# Side-chain replacements in a nanobody against ribosomal protein uL23

The site on bacterial large ribosomal subunit protein uL23 mixes hydrophobic side chains, charged groups and loop backbone. A binder must cover the nonpolar surface while compensating any polar groups it takes away from water. The binder here is a nanobody (VHH). No candidate has been made or assayed, so all structures and binding effects are predictions.

Target sequence: MSTIYDVLRRPLITEKTNYQAGKLHQYVFEVADDATRTLVKDAVEKIFNVTVLRVNLINVPAKQSRRGRSRRVVVTREGYKKAIVTLAPEDSIPLFEGV

Starting nanobody: QVQLVESGGGLVQAGGSLRLSCAASGLTDSLRIMAWFRRAPGKEREFVAAINLIFGTPYYADSVKGRFTISRDHAKNTVSLQMNSLRPEDTAVYYCAALTRMIDLDSVRPETMDYWGQGTRVTVSA

Numbering is sequential along each chain and follows no antibody scheme. Each candidate is built from the incumbent, the best nanobody so far, and compared with it.

## 1. P58T/D104Y

With P58T/D104Y, predicted affinity falls. Binder P58 in CDR2 has no stable contact, while D104 in CDR3 rests against target P94. The candidate cannot be placed reliably, so its contacts offer no explanation, and the starting design is retained.

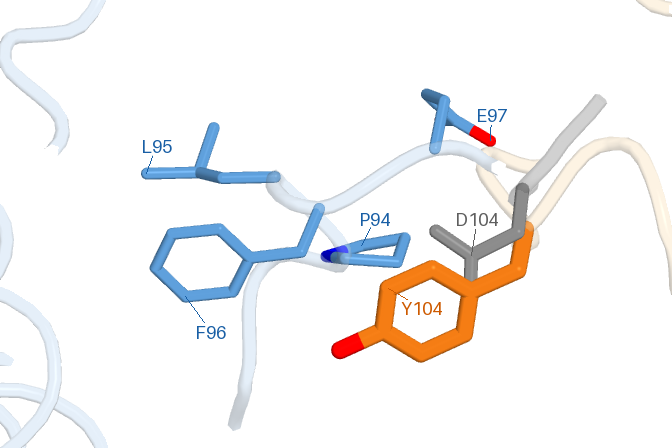
D104Y beside target P94, L95, F96 and E97, with the old side chain gray, the new one orange and target residues blue. Throughout, dashed lines are the polar contacts of just the one model drawn; some don't hold up in repeat predictions, and the text doesn't count them.

## 2. F55Q/D106Y

The F55Q/D106Y candidate is expected to be a weaker binder. Binder F55 in CDR2 lies against target L8, R9, R10, P11, F29 and F48, whereas D106 in CDR3 only grazes target F96. The new binding mode is uncertain. Exchanging a well-surrounded aromatic ring for a polar amide is a plausible cost, though neither replacement is isolated.

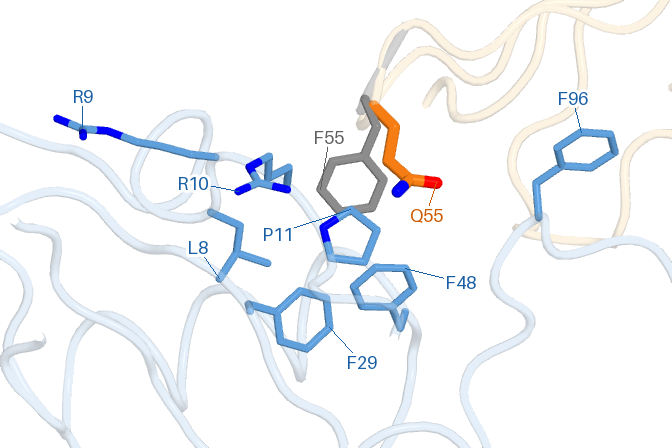
F55Q overlaid on the incumbent's pose, among target L8, R9, R10, P11, F29 and F48.

## 3. D104Y

D104Y alone reduces predicted binding. The aspartate contacts target P94, but the tyrosine variant has no dependable placement. This replacement is therefore unfavorable in the starting design even without P58T.

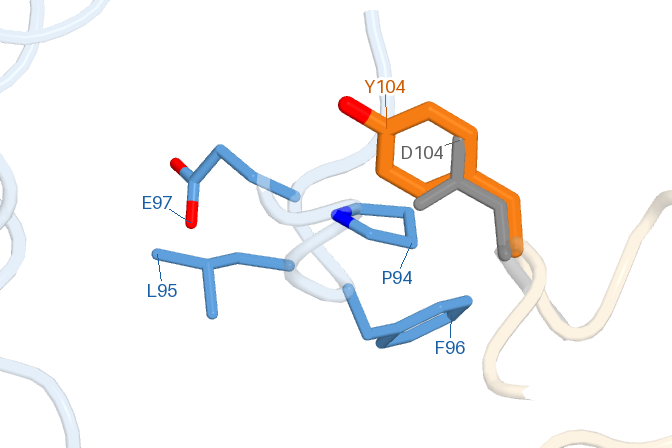
D104Y overlaid on the incumbent's pose, near target P94, L95, F96 and E97.

## 4. I54Y/P58T/M102V/D106Y

Computed binding goes up with I54Y/P58T/M102V/D106Y, and all four replacements carry forward. In CDR2, binder I54 contacts only target I47. Y54 keeps that contact, adds target Y5 and L8, and hydrogen-bonds to the backbone of I4, V7 and L8.

In CDR3, V102 preserves the methionine's contact with target F48 and adds L95. Binder T58 makes no lasting contact, and Y106 brushes target E97. Y54, pairing a ring with a hydroxyl suited to exposed backbone, is the likeliest contributor, but this candidate cannot apportion the gain.

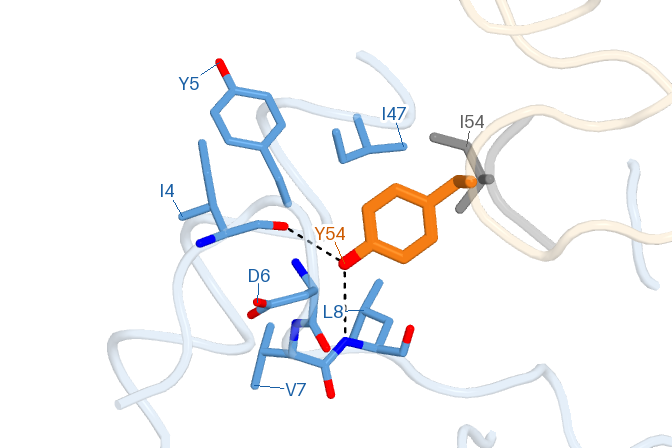
I54Y beside target I4, Y5, D6, V7, L8 and I47.

## 5. D104Y

On the new incumbent, D104Y has a strongly negative predicted effect. Binder D104 now only skims target P94, and the tyrosine variant again lacks a reliable pose. The contacts do not explain the size of the loss.

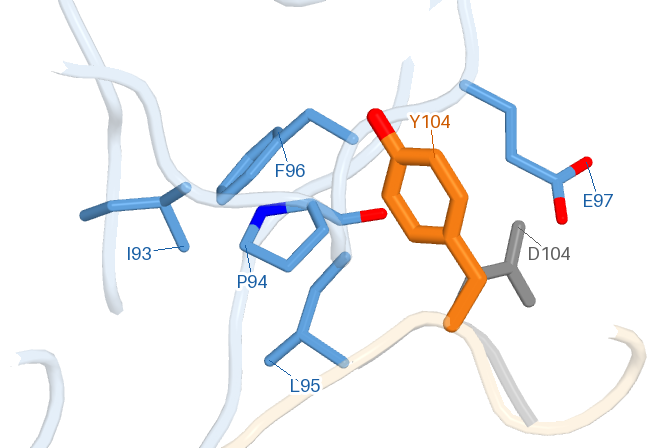
D104Y overlaid on the incumbent's pose, alongside target I93 through E97.

## 6. N52I

Predicted affinity rises with N52I, which joins the incumbent. This CDR2 asparagine scarcely reaches target L95, whereas isoleucine settles against target F96. A nonpolar side chain probably suits this hydrophobic loop better than an amide, which is costly to desolvate.

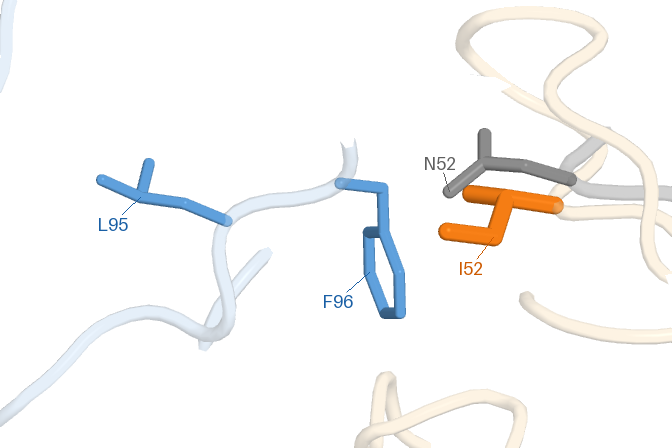
N52I next to target L95 and F96.

## 7. F55Y/T100A/L105F

F55Y/T100A/L105F sharply reduces predicted binding. Binder F55 occupies the patch around target P11, F29 and F48. In CDR3, T100 grazes target N49 and L105 has no steady partner. The candidate's placement is unresolved. The patch may not accommodate an added hydroxyl, although the CDR3 replacements could also matter.

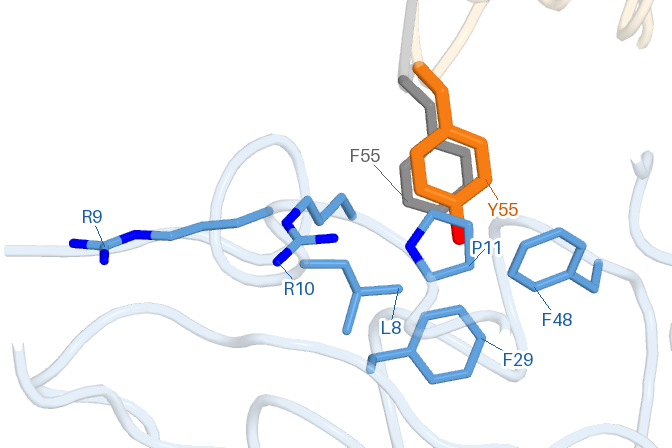
F55Y among target L8, R9, R10, P11, F29 and F48.

## 8. Y54I

The reversion Y54I is expected to give a much weaker binder. The incumbent's Y54 hydrogen-bonds to the backbone of target I4, D6, V7 and L8 and lies against Y5, L8 and I47. Isoleucine has neither ring nor hydroxyl, and no reliable pose emerges. This single replacement shows how heavily the incumbent depends on the tyrosine.

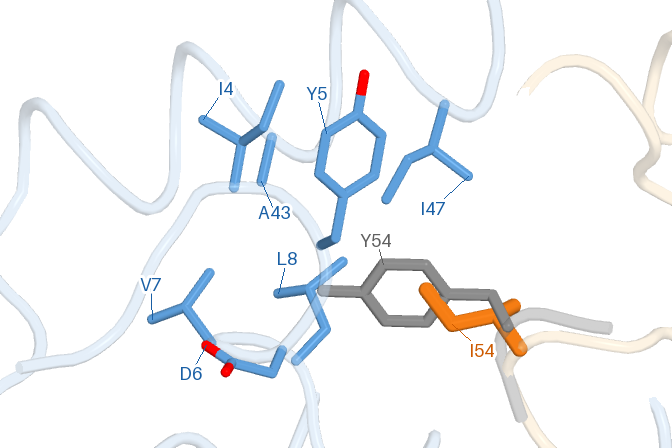
Y54I beside target I4 through L8, A43 and I47.

## 9. Y54E/T58V/T100S

Computed binding goes down steeply with Y54E/T58V/T100S. Binder T58 and T100 only brush target V99 and N49, respectively, so losing the Y54 contacts is the likeliest cause, though the new geometry is uncertain. Glutamate lacks the ring and, when charged, cannot donate a hydrogen bond to backbone carbonyls.

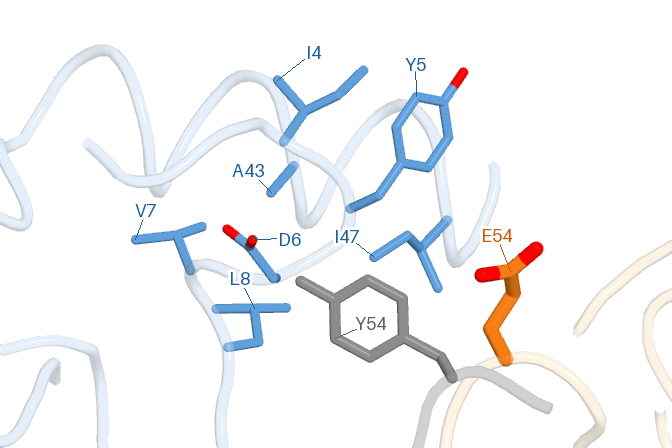
Y54E beside target I4 through L8, A43 and I47.

## 10. R32I/T58V/Y59L/L105F

For R32I/T58V/Y59L/L105F, predicted affinity falls greatly. Binder R32 in CDR1 contacts target I47 and hydrogen-bonds to the backbone of K46 and I47. I32 instead meets target F48 and P94 in a shifted pose.

Binder L59 gains target F96 and V99, while V58 and F105 lightly touch target F96 and E97, respectively. Binder I33 and I52 pick up target P94, but binder V102 loses target F48. The added nonpolar contacts apparently do not make up for the lost hydrogen bonds and altered fit.

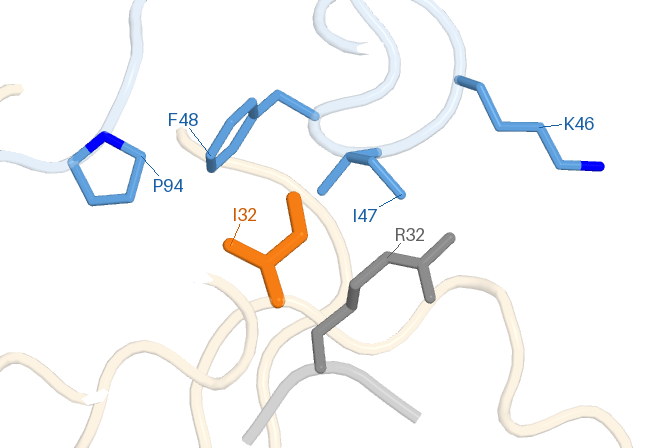
R32I with target K46, I47, F48 and P94.

## 11. T57I/R109K

Predicted binding is improved by T57I/R109K, and both replacements are kept. In CDR2, T57 contacts target F96, whereas I57 lies against target P11, beside the patch that binder F55 covers. Neither arginine nor lysine at CDR3 position 109 engages the target steadily, so nonpolar packing by I57 is the more plausible source of the gain.

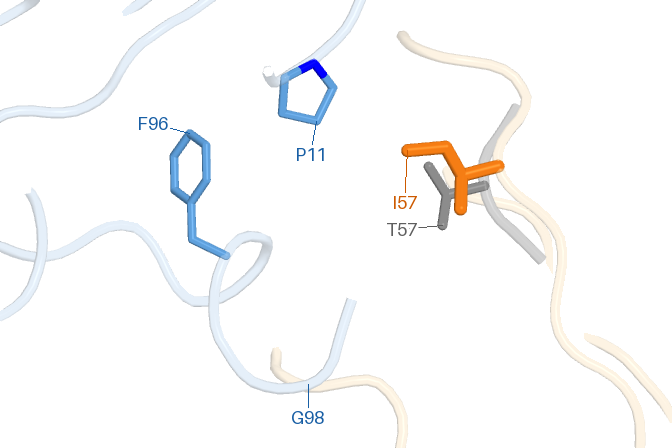
T57I near target P11, F96 and G98.

## 12. D29I/T100Y

The predicted effect of D29I/T100Y is strongly negative. Neither D29 in CDR1 nor T100 in CDR3 holds a persistent target contact in this incumbent, and the candidate cannot be positioned with confidence. The contacts leave this result unexplained.

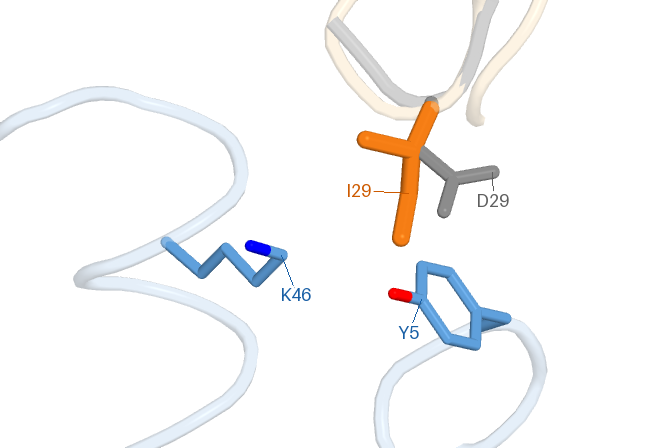
D29I overlaid on the incumbent's pose, with target Y5 and K46.

## 13. L31I/D104Y/S107R

L31I/D104Y/S107R is expected to be a stronger binder and becomes the incumbent. Binder D104 only skims target P94 and E97. Y104 lies against target P94, L95, F96 and V99 and hydrogen-bonds to the backbone of F96 and V99. Binder positions 31 and 107 have no stable contact before or after, while I52 and V102 lose their contacts with target L95.

The tyrosine probably drives the gain, yet the same replacement is unfavorable alone in candidates 3 and 5. Its value seems to depend on the replacements accepted since then, on its two companions, or on both.

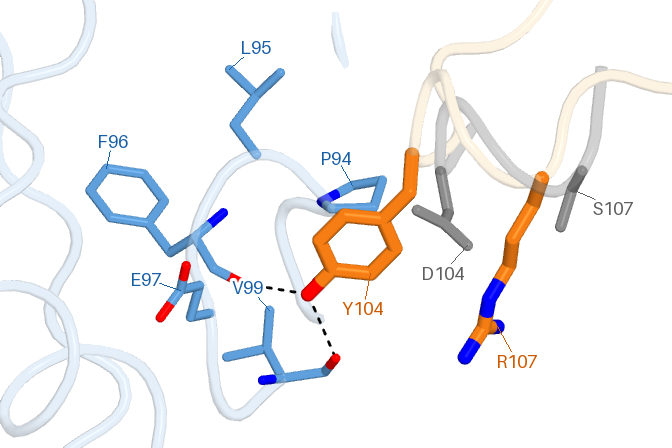
D104Y and S107R with target P94, L95, F96, E97 and V99.

## 14. I103Y

With I103Y, computed binding drops far below the incumbent's. In CDR3, I103 grazes target P94, and Y103 just reaches target L95. Binder V102 also regains its contact with L95. These small changes do not account for the loss, which might reflect a disturbed loop conformation.

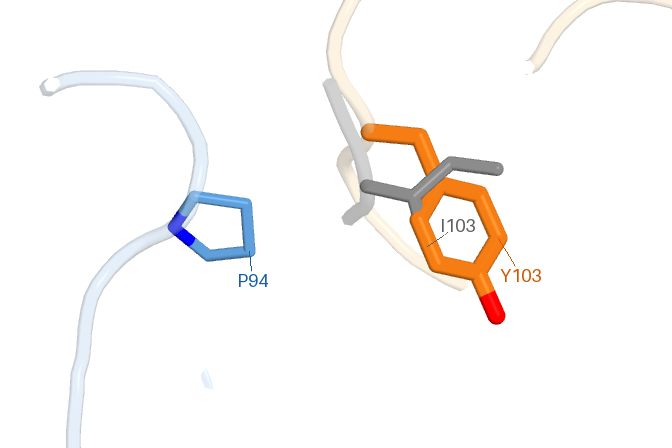
I103Y near target P94.

## 15. Y54W

Predicted affinity falls sharply with Y54W. Tryptophan still contacts target I4, Y5 and I47, but loses the packing against L8 and all of the tyrosine's backbone hydrogen bonds. Aromatic bulk alone appears insufficient, which suggests that the hydroxyl and its placement matter.

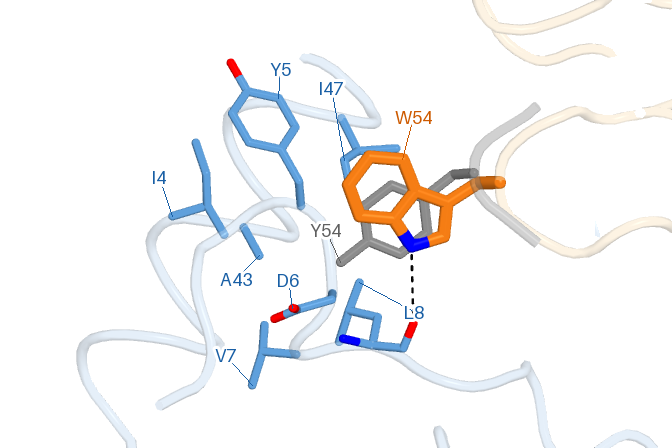
Y54W beside target I4 through L8, A43 and I47.

## 16. R32G/Y54N/F55Y/Y104F

R32G/Y54N/F55Y/Y104F greatly reduces predicted binding. It replaces the binder residues that hydrogen-bond to target backbone around I47, L8 and F96, and adds a hydroxyl to the ring facing target F29 and F48. No trustworthy pose results, and the loss cannot be assigned to any one replacement.

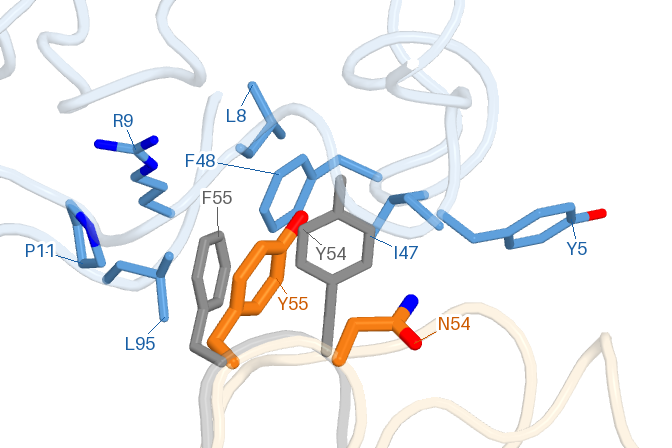
F55Y and Y54N overlaid on the incumbent's pose, with target Y5, L8, R9, P11, I47, F48 and L95.

## Final design and site preferences

Candidate 13 is the best overall, with predicted binding far stronger than that of the starting nanobody. It carries L31I/N52I/I54Y/T57I/P58T/M102V/D104Y/D106Y/S107R/R109K.

Final sequence: QVQLVESGGGLVQAGGSLRLSCAASGLTDSIRIMAWFRRAPGKEREFVAAIILYFGITYYADSVKGRFTISRDHAKNTVSLQMNSLRPEDTAVYYCAALTRVIYLYRVKPETMDYWGQGTRVTVSA

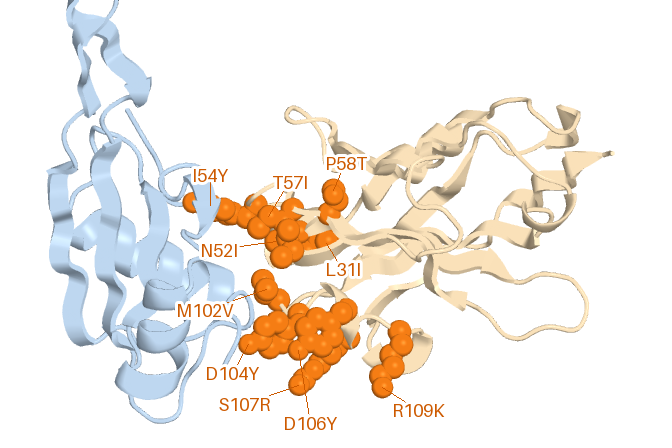
The final complex, with the target pale blue, the binder pale orange and side chains that differ from the start as orange spheres.

The predictions favor nonpolar packing combined with hydrogen bonds to the target's backbone. In CDR2, they call for tyrosine at binder position 54, bonding to the target's I4–L8 loop, and phenylalanine at 55, against the patch around target P11, F29 and F48. Isoleucine is favored at binder position 52 and probably at 57. Binder R32 bonds to the backbone of target K46 and I47, and binder V102 offers a compact nonpolar surface to target F48 and P94. Tyrosine at binder position 104 suits the target's P94–V99 loop, but is favorable only in the later sequence context.

The predictions disfavor replacing binder Y54, even with tryptophan, and placing tyrosine at 103. Less directly, because the evidence comes from combined replacements, they also argue against adding polarity at 55 or trading the hydrogen bonds of R32 for more hydrophobic contact.